# Nanobody design against a RelE/ParE family toxin

The target is a bacterial type II toxin-antitoxin system RelE/ParE family toxin.

Target sequence: MRYDVILRAKARDEAVEAARYIAEHASLEAALRWYEGFEDTVGALSTMPARFSLARENGAVAGCELRQVIFKSHRVIFTICARQVHILHIRHVARAVLEGGDLEL

Starting nanobody, numbered sequentially rather than by an antibody scheme: QVQLVESGGGLVQSGDSLRLSCTASGRTSSIDFMGWYRQAPGKRRELVADISRTGIKVYADSVKGRFTISRDNTKDTVYLQMNSLKPEDTAVYYCNAFILRTYRDYWGKGTQVTVSS

The two are predicted to dock like this:
Amino acid sequence: MRYDVILRAKARDEAVEAARYIAEHASLEAALRWYEGFEDTVGALSTMPARFSLARENGAVAGCELRQVIFKSHRVIFTICARQVHILHIRHVARAVLEGGDLEL
Amino acid sequence: QVQLVESGGGLVQSGDSLRLSCTASGRTSSIDFMGWYRQAPGKRRELVADISRTGIKVYADSVKGRFTISRDNTKDTVYLQMNSLKPEDTAVYYCNAFILRTYRDYWGKGTQVTVSS
């Protein structure tokens, strides 16, 4: 593995909340499967993370390149710094695009 | 269902290092995150670092670059290497385990870390 994957505290909270939402509105089994798939998706960013497209939020913070990967109905927003991938946010695809003041870098 | 035992706390000087460890026992196969929180007197308990079963790490901004979390799943043990300690790091450090299936946290008794200037 070439990159260390760091899930920022906000993003970790967002991922747990997404799983909780699925458990409440579908089933516990669906939530656990979603979380497993989320971990697989994020873990895969340890290799060649730059292969994924720029996020819609890219350009919202000067000097910061934001990328995304889509997992199910969620966007995983991340940036690459040295040998680390930082997962900044997990957002449902139906939610509005983040503004610079809303991004936790 | 899960018991956590911390070790490694103590009194050190600013700039020193400490290594905390925490071993889980009981139903450890269901633990999704293990990590560390801390609480200074009069303050809220705050996340320091945690690590998932697959090695995905979380750090508080205040410790990033100074602290390193690691996990040995064969021993159900998590370690916190704390370098370049500051007086602001003085707190009781609690081991935490989180189980997503039940949405529950388990806590250790805590270990005191005191950093003198």

All structures and binding outcomes described here are computed predictions, not measurements.

## Trial 1: F33->P and K57->E

With F33->P in CDR1 and K57->E in CDR2, the binder is predicted to bind much more weakly than the starting design, which remains the incumbent. Originally, F33 rests against target R12, V16 and Y35, while K57 forms a salt bridge with target D4 and backbone hydrogen bonds with target V5 and L7. The variant cannot be placed reliably. Losing the aromatic ring and bringing an acid near target D4 could each contribute.

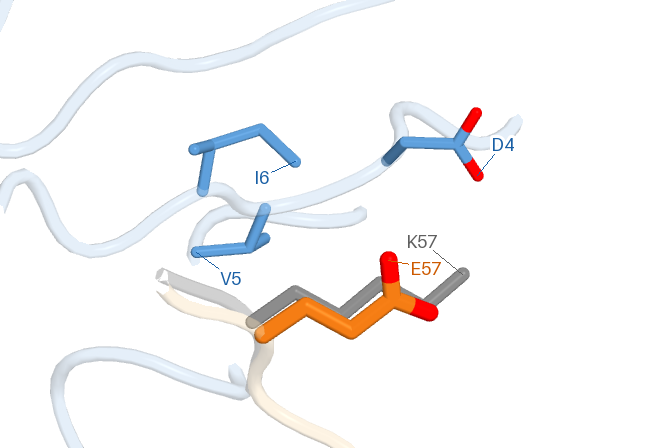
Binder K57->E, with the old side chain gray, the new one orange, and target D4, V5 and I6 blue. Dashes in these pictures mark polar contacts in a single prediction; only those that persist from model to model count as bonds in the text.

## Trial 2: I56->V and L100->H

Combining I56->V in CDR2 with L100->H in CDR3 gives a design predicted to bind more weakly. In the incumbent, I56 lies against target L7, E39 and V42, and L100 against target A19, L32 and Y35. No dependable pose emerges for the variant, but a shorter valine and a more polar histidine may both erode hydrophobic packing.

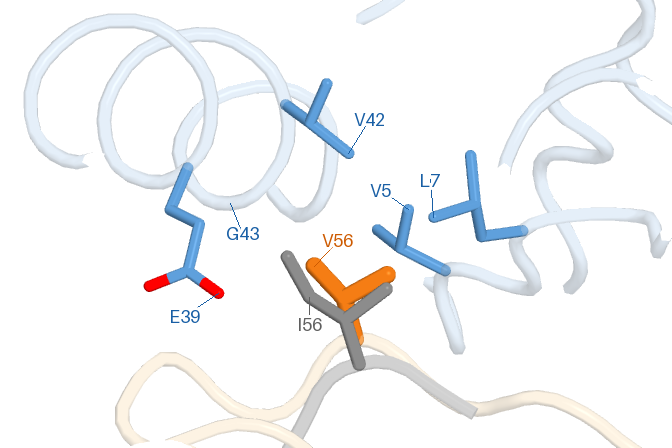
Binder I56->V beside target V5, L7, E39, V42 and G43.

## Trial 3: V58->L

The single CDR2 change V58->L is predicted to make the nanobody bind much more weakly. Binder V58 contacts target L7, A9 and R12. The longer leucine may fit poorly in this version of the binder, although without a trustworthy pose the cause stays open.

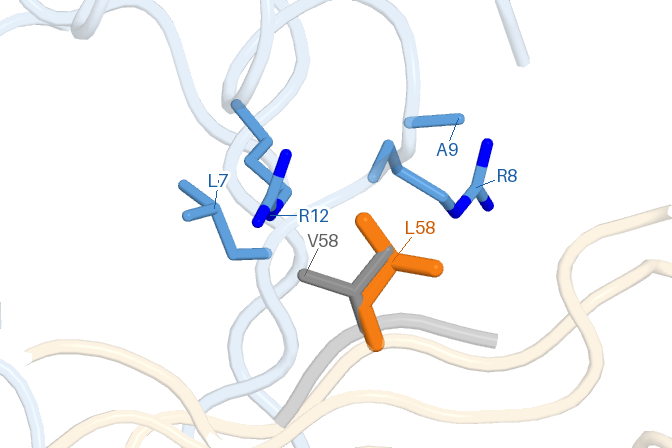
Binder V58->L near target L7, R8, A9 and R12.

## Trial 4: L100->I

Carrying L100->I alone, the binder is predicted to bind much more weakly. The incumbent's leucine meets a hydrophobic patch on the target's helices, made of A19, L32 and Y35, whereas the variant's placement is uncertain. The two side chains match in size and are both nonpolar, so shape probably matters here, with isoleucine branching closer to the backbone.

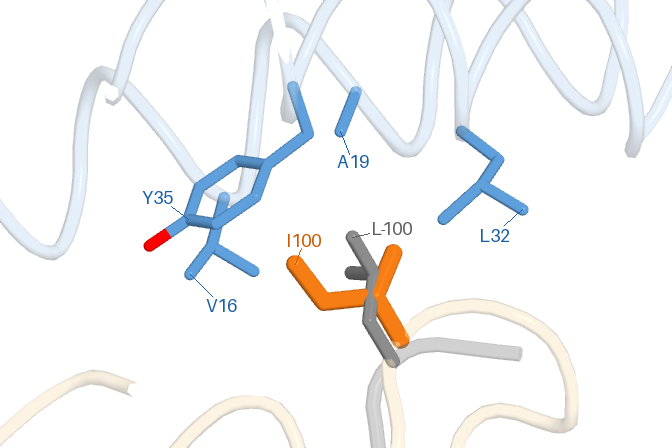
Binder L100->I with target V16, A19, L32 and Y35.

## Trial 5: F33->W and T54->R

The design with F33->W and the CDR2 change T54->R is predicted to bind more tightly and becomes the incumbent. Binder W33 keeps the contact with target R12, exchanges target V16 for L7, and hydrogen bonds to target Y35, which a phenylalanine ring is not equipped to do.

Where binder T54 hydrogen bonds to target E39, R54 lies along that residue and forms salt bridges with target E36 and D40. A long, positive side chain plausibly suits this acidic helix. Binder R101 also gains a salt bridge with target E29. This trial alone cannot divide the credit.

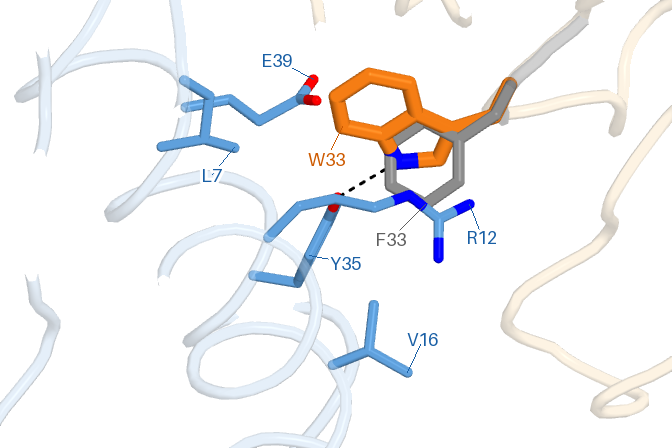
Binder F33->W among target L7, R12, V16, Y35 and E39.

## Trial 6: D32->N

After D32->N in CDR1, the binder is predicted to bind more tightly, and the change is kept. Binder D32 has no stable target contact, and N32 only grazes target Y35 and E39. With so little new contact, the likelier benefit is removal of a negative charge near the acidic helix.

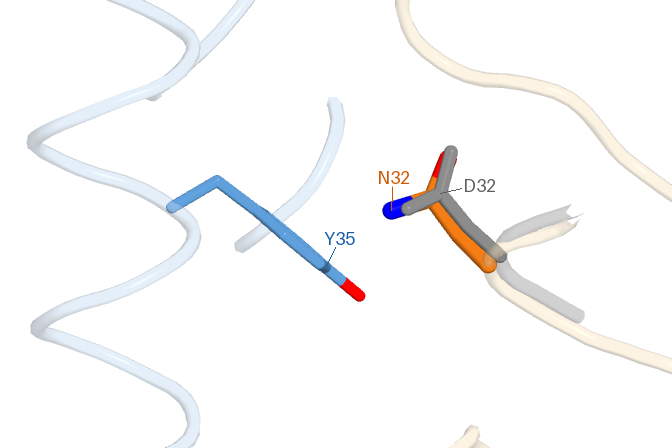
Binder D32->N next to target Y35.

## Trial 7: D50->V and L100->V

The pair D50->V in CDR2 and L100->V yields a variant predicted to bind more weakly. Binder V50 still touches target R12 but cannot replace the aspartate's salt bridge. Binder V100 retains target Y35 while losing A19 and L32, and the bridge from binder R101 to target E29 disappears. Lost charge pairing and reduced packing may both contribute.

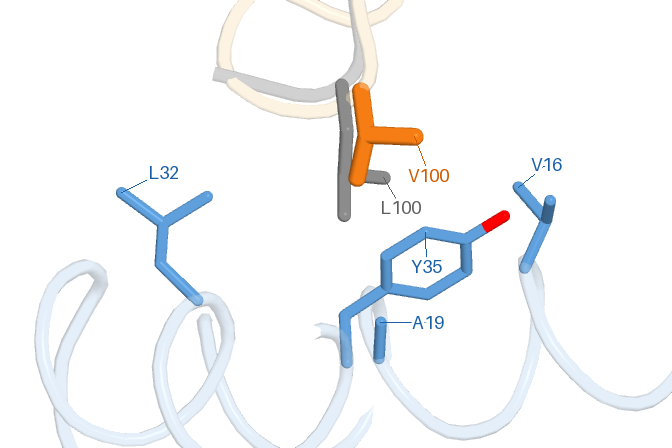
Binder L100->V facing target V16, A19, L32 and Y35.

## Trial 8: S52->V and Y103->V

With S52->V in CDR2 and Y103->V in CDR3, predicted binding is essentially unchanged, and the incumbent stays. Binder position 52 trades a faint contact with target E39 for packing against F38. Binder Y103 touches target V16 and hydrogen bonds to E17 and R20, whereas V103 holds only R20, through packing and a backbone hydrogen bond.

The pose also shifts. Binder W33 leaves target L7, R12 and Y35 for A15, while binder N32 engages target Y35. Gains and losses appear to cancel.

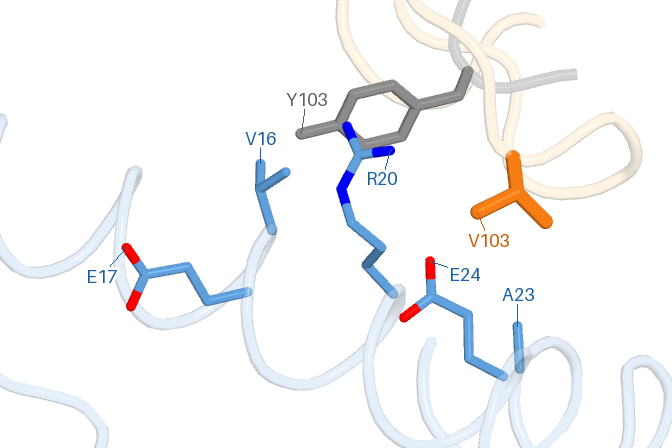
Binder Y103->V alongside target V16, E17, R20, A23 and E24.

## Trial 9: R54->S and L100->F

A binder bearing R54->S and L100->F is predicted to bind much more weakly. Binder S54 gives up the salt bridge with target D40 and only brushes E39. Binder F100 keeps target A19 and L32 but reaches A31 instead of Y35. Although binder N32 settles against target Y35, binder F98 loses target V16. Both the missing charge and the bulkier ring could be responsible.

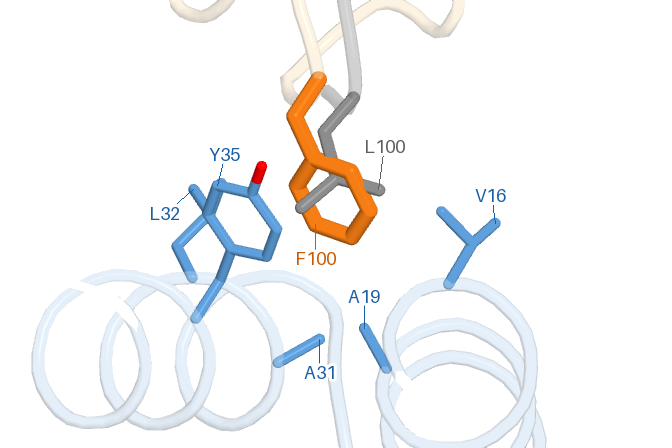
Binder L100->F with target V16, A19, A31, L32 and Y35.

## Trial 10: N32->D and L100->T

Introducing N32->D with L100->T produces a design predicted to bind more weakly. Binder D32 puts a negative charge close to target E39, consistent with the repulsion inferred in trial 6. The small, polar T100 makes only glancing contacts in place of leucine's packing. Binder W33 also moves from target L7, R12 and Y35 to E39, so the disturbance extends beyond the changed positions.

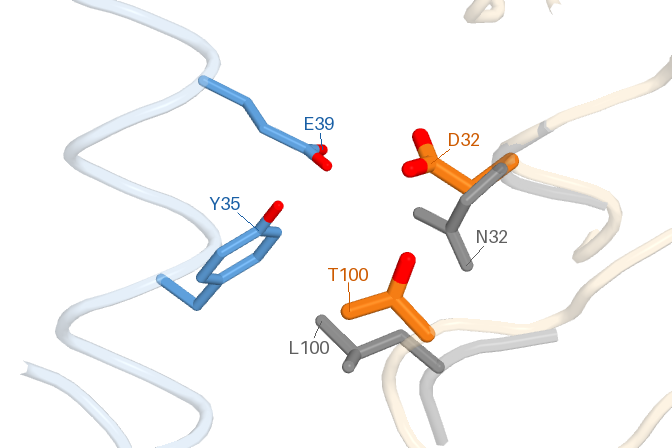
Binder L100->T and N32->D near target Y35 and E39, with the old binder overlaid on the new pose.

## Trial 11: W33->F

On its own, W33->F leaves the nanobody predicted to bind more weakly. Binder F33 touches target R12 and Y35 but lacks tryptophan's contact with target L7 and its hydrogen bond to Y35. This reversal isolates one change from trial 5 and supports a contribution from W33 itself, probably through its larger ring and hydrogen-bonding ability.

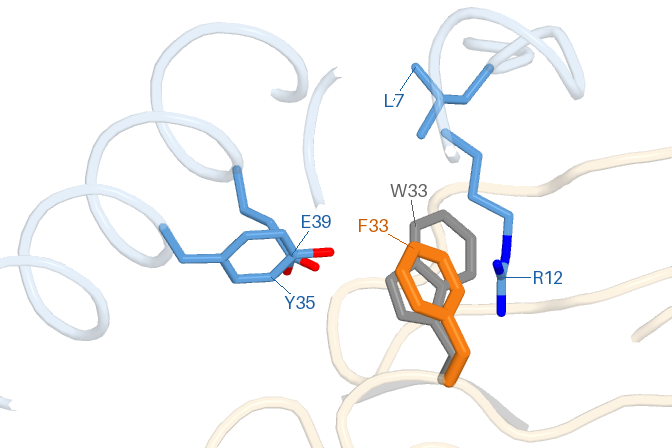
Binder W33->F beside target L7, R12, Y35 and E39.

## Trial 12: K57->L and Y103->D

Together, K57->L and Y103->D give a binder predicted to bind more tightly, and both are carried forward. Binder L57 replaces the salt bridge to target D4 with simple packing, while keeping the contact with target I6 and the backbone hydrogen bonds to V5 and L7. Pairing with this strand thus seems not to require lysine.

Binder D103 exchanges tyrosine's packing and hydrogen bonds for a salt bridge with target R20. Elsewhere, binder Y59 loses target I6, and framework K64 no longer sits near the like-charged target R8. The new bridge and eased repulsion may help, but neither change is tested alone.

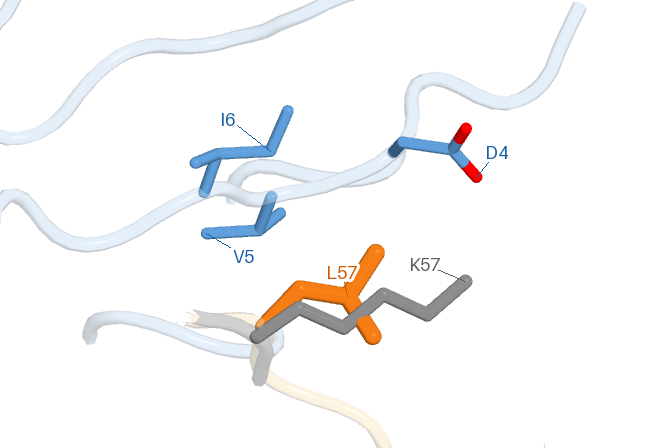
Binder K57->L against target D4, V5 and I6.

## Trial 13: M34->L and V58->L

The variant with M34->L in CDR1 and V58->L is predicted to bind more tightly and replaces the incumbent. Binder position 34 makes no lasting target contact before or after. Binder L58 keeps target A9 and R12 but loses L7, binder D50 adds packing against target R12, and binder K64 is again near target R8.

These contacts do not readily explain the gain. V58->L alone is strongly unfavorable in trial 3, so its effect apparently depends on L34 or on the other changes adopted since.

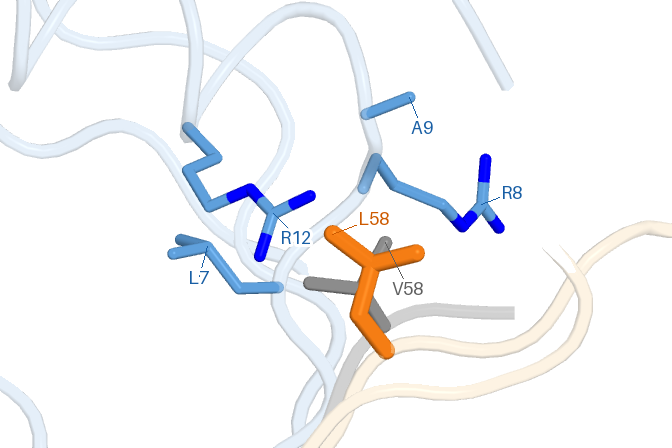
Binder V58->L with target L7, R8, A9 and R12.

## Trial 14: N32->S and R54->Y

With N32->S and R54->Y, the design is predicted to bind more weakly. The incumbent's N32 now rests against target Y35, a contact that serine does not sustain. Binder Y54 stays against target E39 and hydrogen bonds to E36, but forfeits the salt bridge with D40. A neutral hydrogen bond may be too little compensation for these losses.

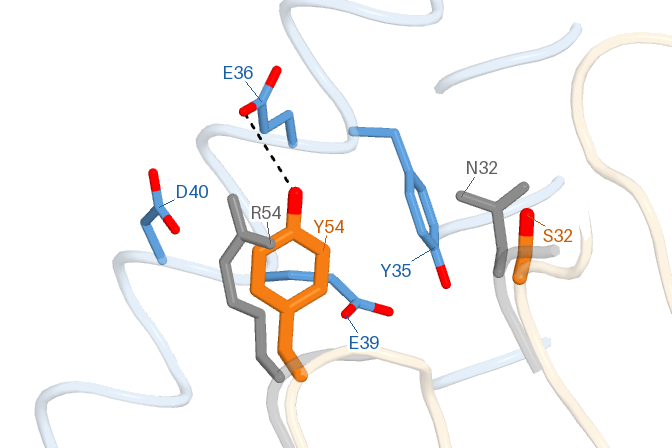
Binder R54->Y and N32->S beside target Y35, E36, E39 and D40.

## Trial 15: D50->N and L100->F

When D50->N accompanies L100->F, the nanobody is predicted to bind much more weakly. The neutral N50 loses both the salt bridge and the packing with target R12. Binder F100 covers target A19, A31, L32 and Y35, yet binder F98 loses target V16, as in trial 9. That recurrence suggests that a ring at position 100 disturbs neighboring packing, though its cost cannot be separated from that of N50.

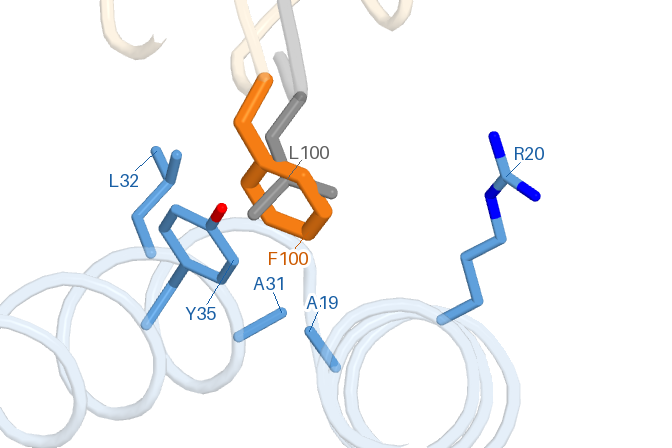
Binder L100->F among target A19, R20, A31, L32 and Y35.

## Trial 16: D50->N and R101->N

The combination of D50->N and the CDR3 change R101->N is predicted to bind much more weakly. Binder N50 offers target R12 a hydrogen bond in place of a salt bridge. Binder N101 still touches target L32 but loses the bridge to E29. Since both positions remain in contact, the missing charges are a likely explanation.

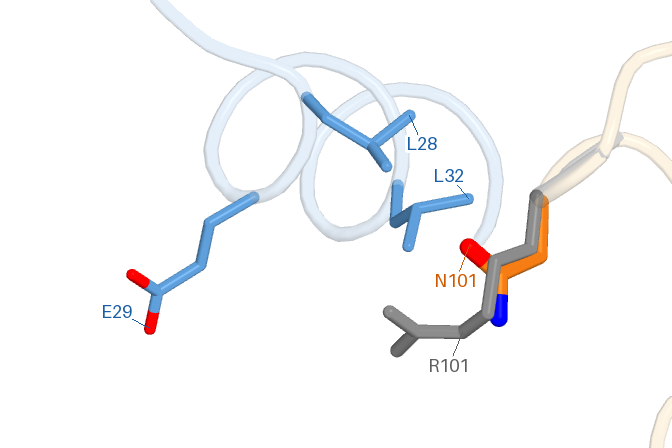
Binder R101->N near target L28, E29 and L32.

## Trial 17: L100->G and D103->L

Changed by L100->G and D103->L, the binder is predicted to bind much more weakly. No reliable complex is obtained, so any explanation rests on the incumbent's contacts. Glycine removes the side chain that meets target A19, L32 and Y35 and may loosen CDR3, while leucine cannot form a salt bridge with target R20.

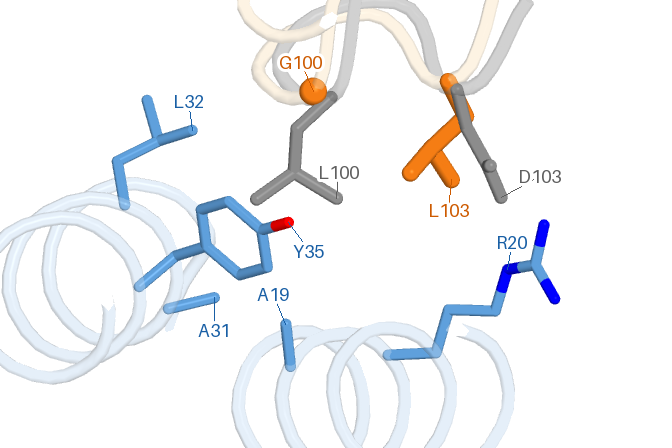
Binder L100->G and D103->L near target A19, R20, A31, L32 and Y35, with the variant overlaid on the earlier design's pose.

## Trial 18: S52->N and F98->I

Pairing S52->N with F98->I in CDR3 gives a variant predicted to bind much more weakly. Binder position 52 still skims target E39, and position 98 still meets target V16. Elsewhere, binder I56 loses target L7 and E39, and binder D50 loses its packing with target R12. New links from binder Y37 to target R12 and from binder D105 to target R20 apparently fail to compensate. The contacts at the changed positions do not explain so large a drop.

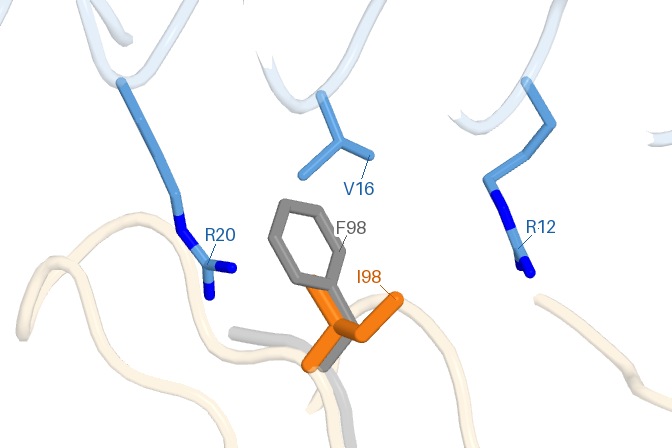
Binder F98->I beside target R12, V16 and R20, with the old binder overlaid on the new pose.

## The final design

The best design is the incumbent from trial 13, carrying D32->N, F33->W, M34->L, T54->R, K57->L, V58->L and Y103->D. It is predicted to bind much more tightly than the starting nanobody, and its interface is modelled with confidence.

Final sequence: QVQLVESGGGLVQSGDSLRLSCTASGRTSSINWLGWYRQAPGKRRELVADISRRGILLYADSVKGRFTISRDNTKDTVYLQMNSLKPEDTAVYYCNAFILRTDRDYWGKGTQVTVSS

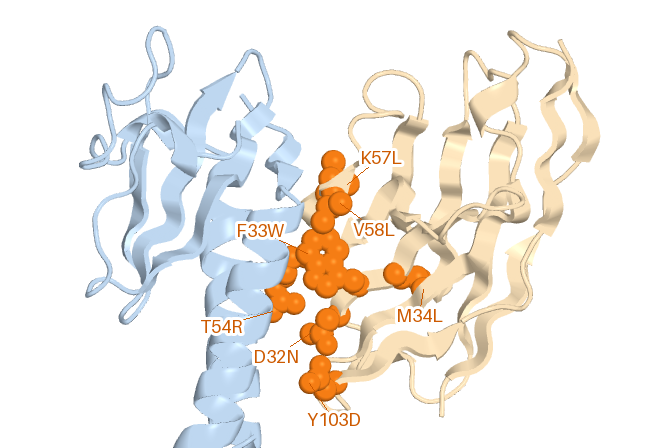
The whole final complex, with the target pale blue, the binder pale orange, and side chains that differ from the start as orange spheres.

## What this target wants from a binder

The predictions favor closely fitted hydrophobic contacts combined with locally matched charges. Single changes give the clearest evidence, supporting tryptophan at binder position 33 against target L7, R12 and Y35, leucine at 100 against target A19, L32 and Y35, and neutral asparagine over aspartate at 32.

Paired changes suggest acids at binder positions 50 and 103, facing target R12 and R20, and arginines at binder positions 54 and 101, facing target D40 and E29. Binder I56 and F98 supply further nonpolar packing, while position 57 pairs with the target strand through its backbone and accepts leucine. Leucine at binder position 58 is favored only in the later design, together with L34.

The predictions argue against a negative charge near target E39 and against neutralizing binder positions 50, 54 or 101, although those three lose their charge only alongside other changes. Most consistently, they disfavor replacing binder L100: every variant with a smaller, polar, aromatic or differently branched residue there is predicted to bind more weakly.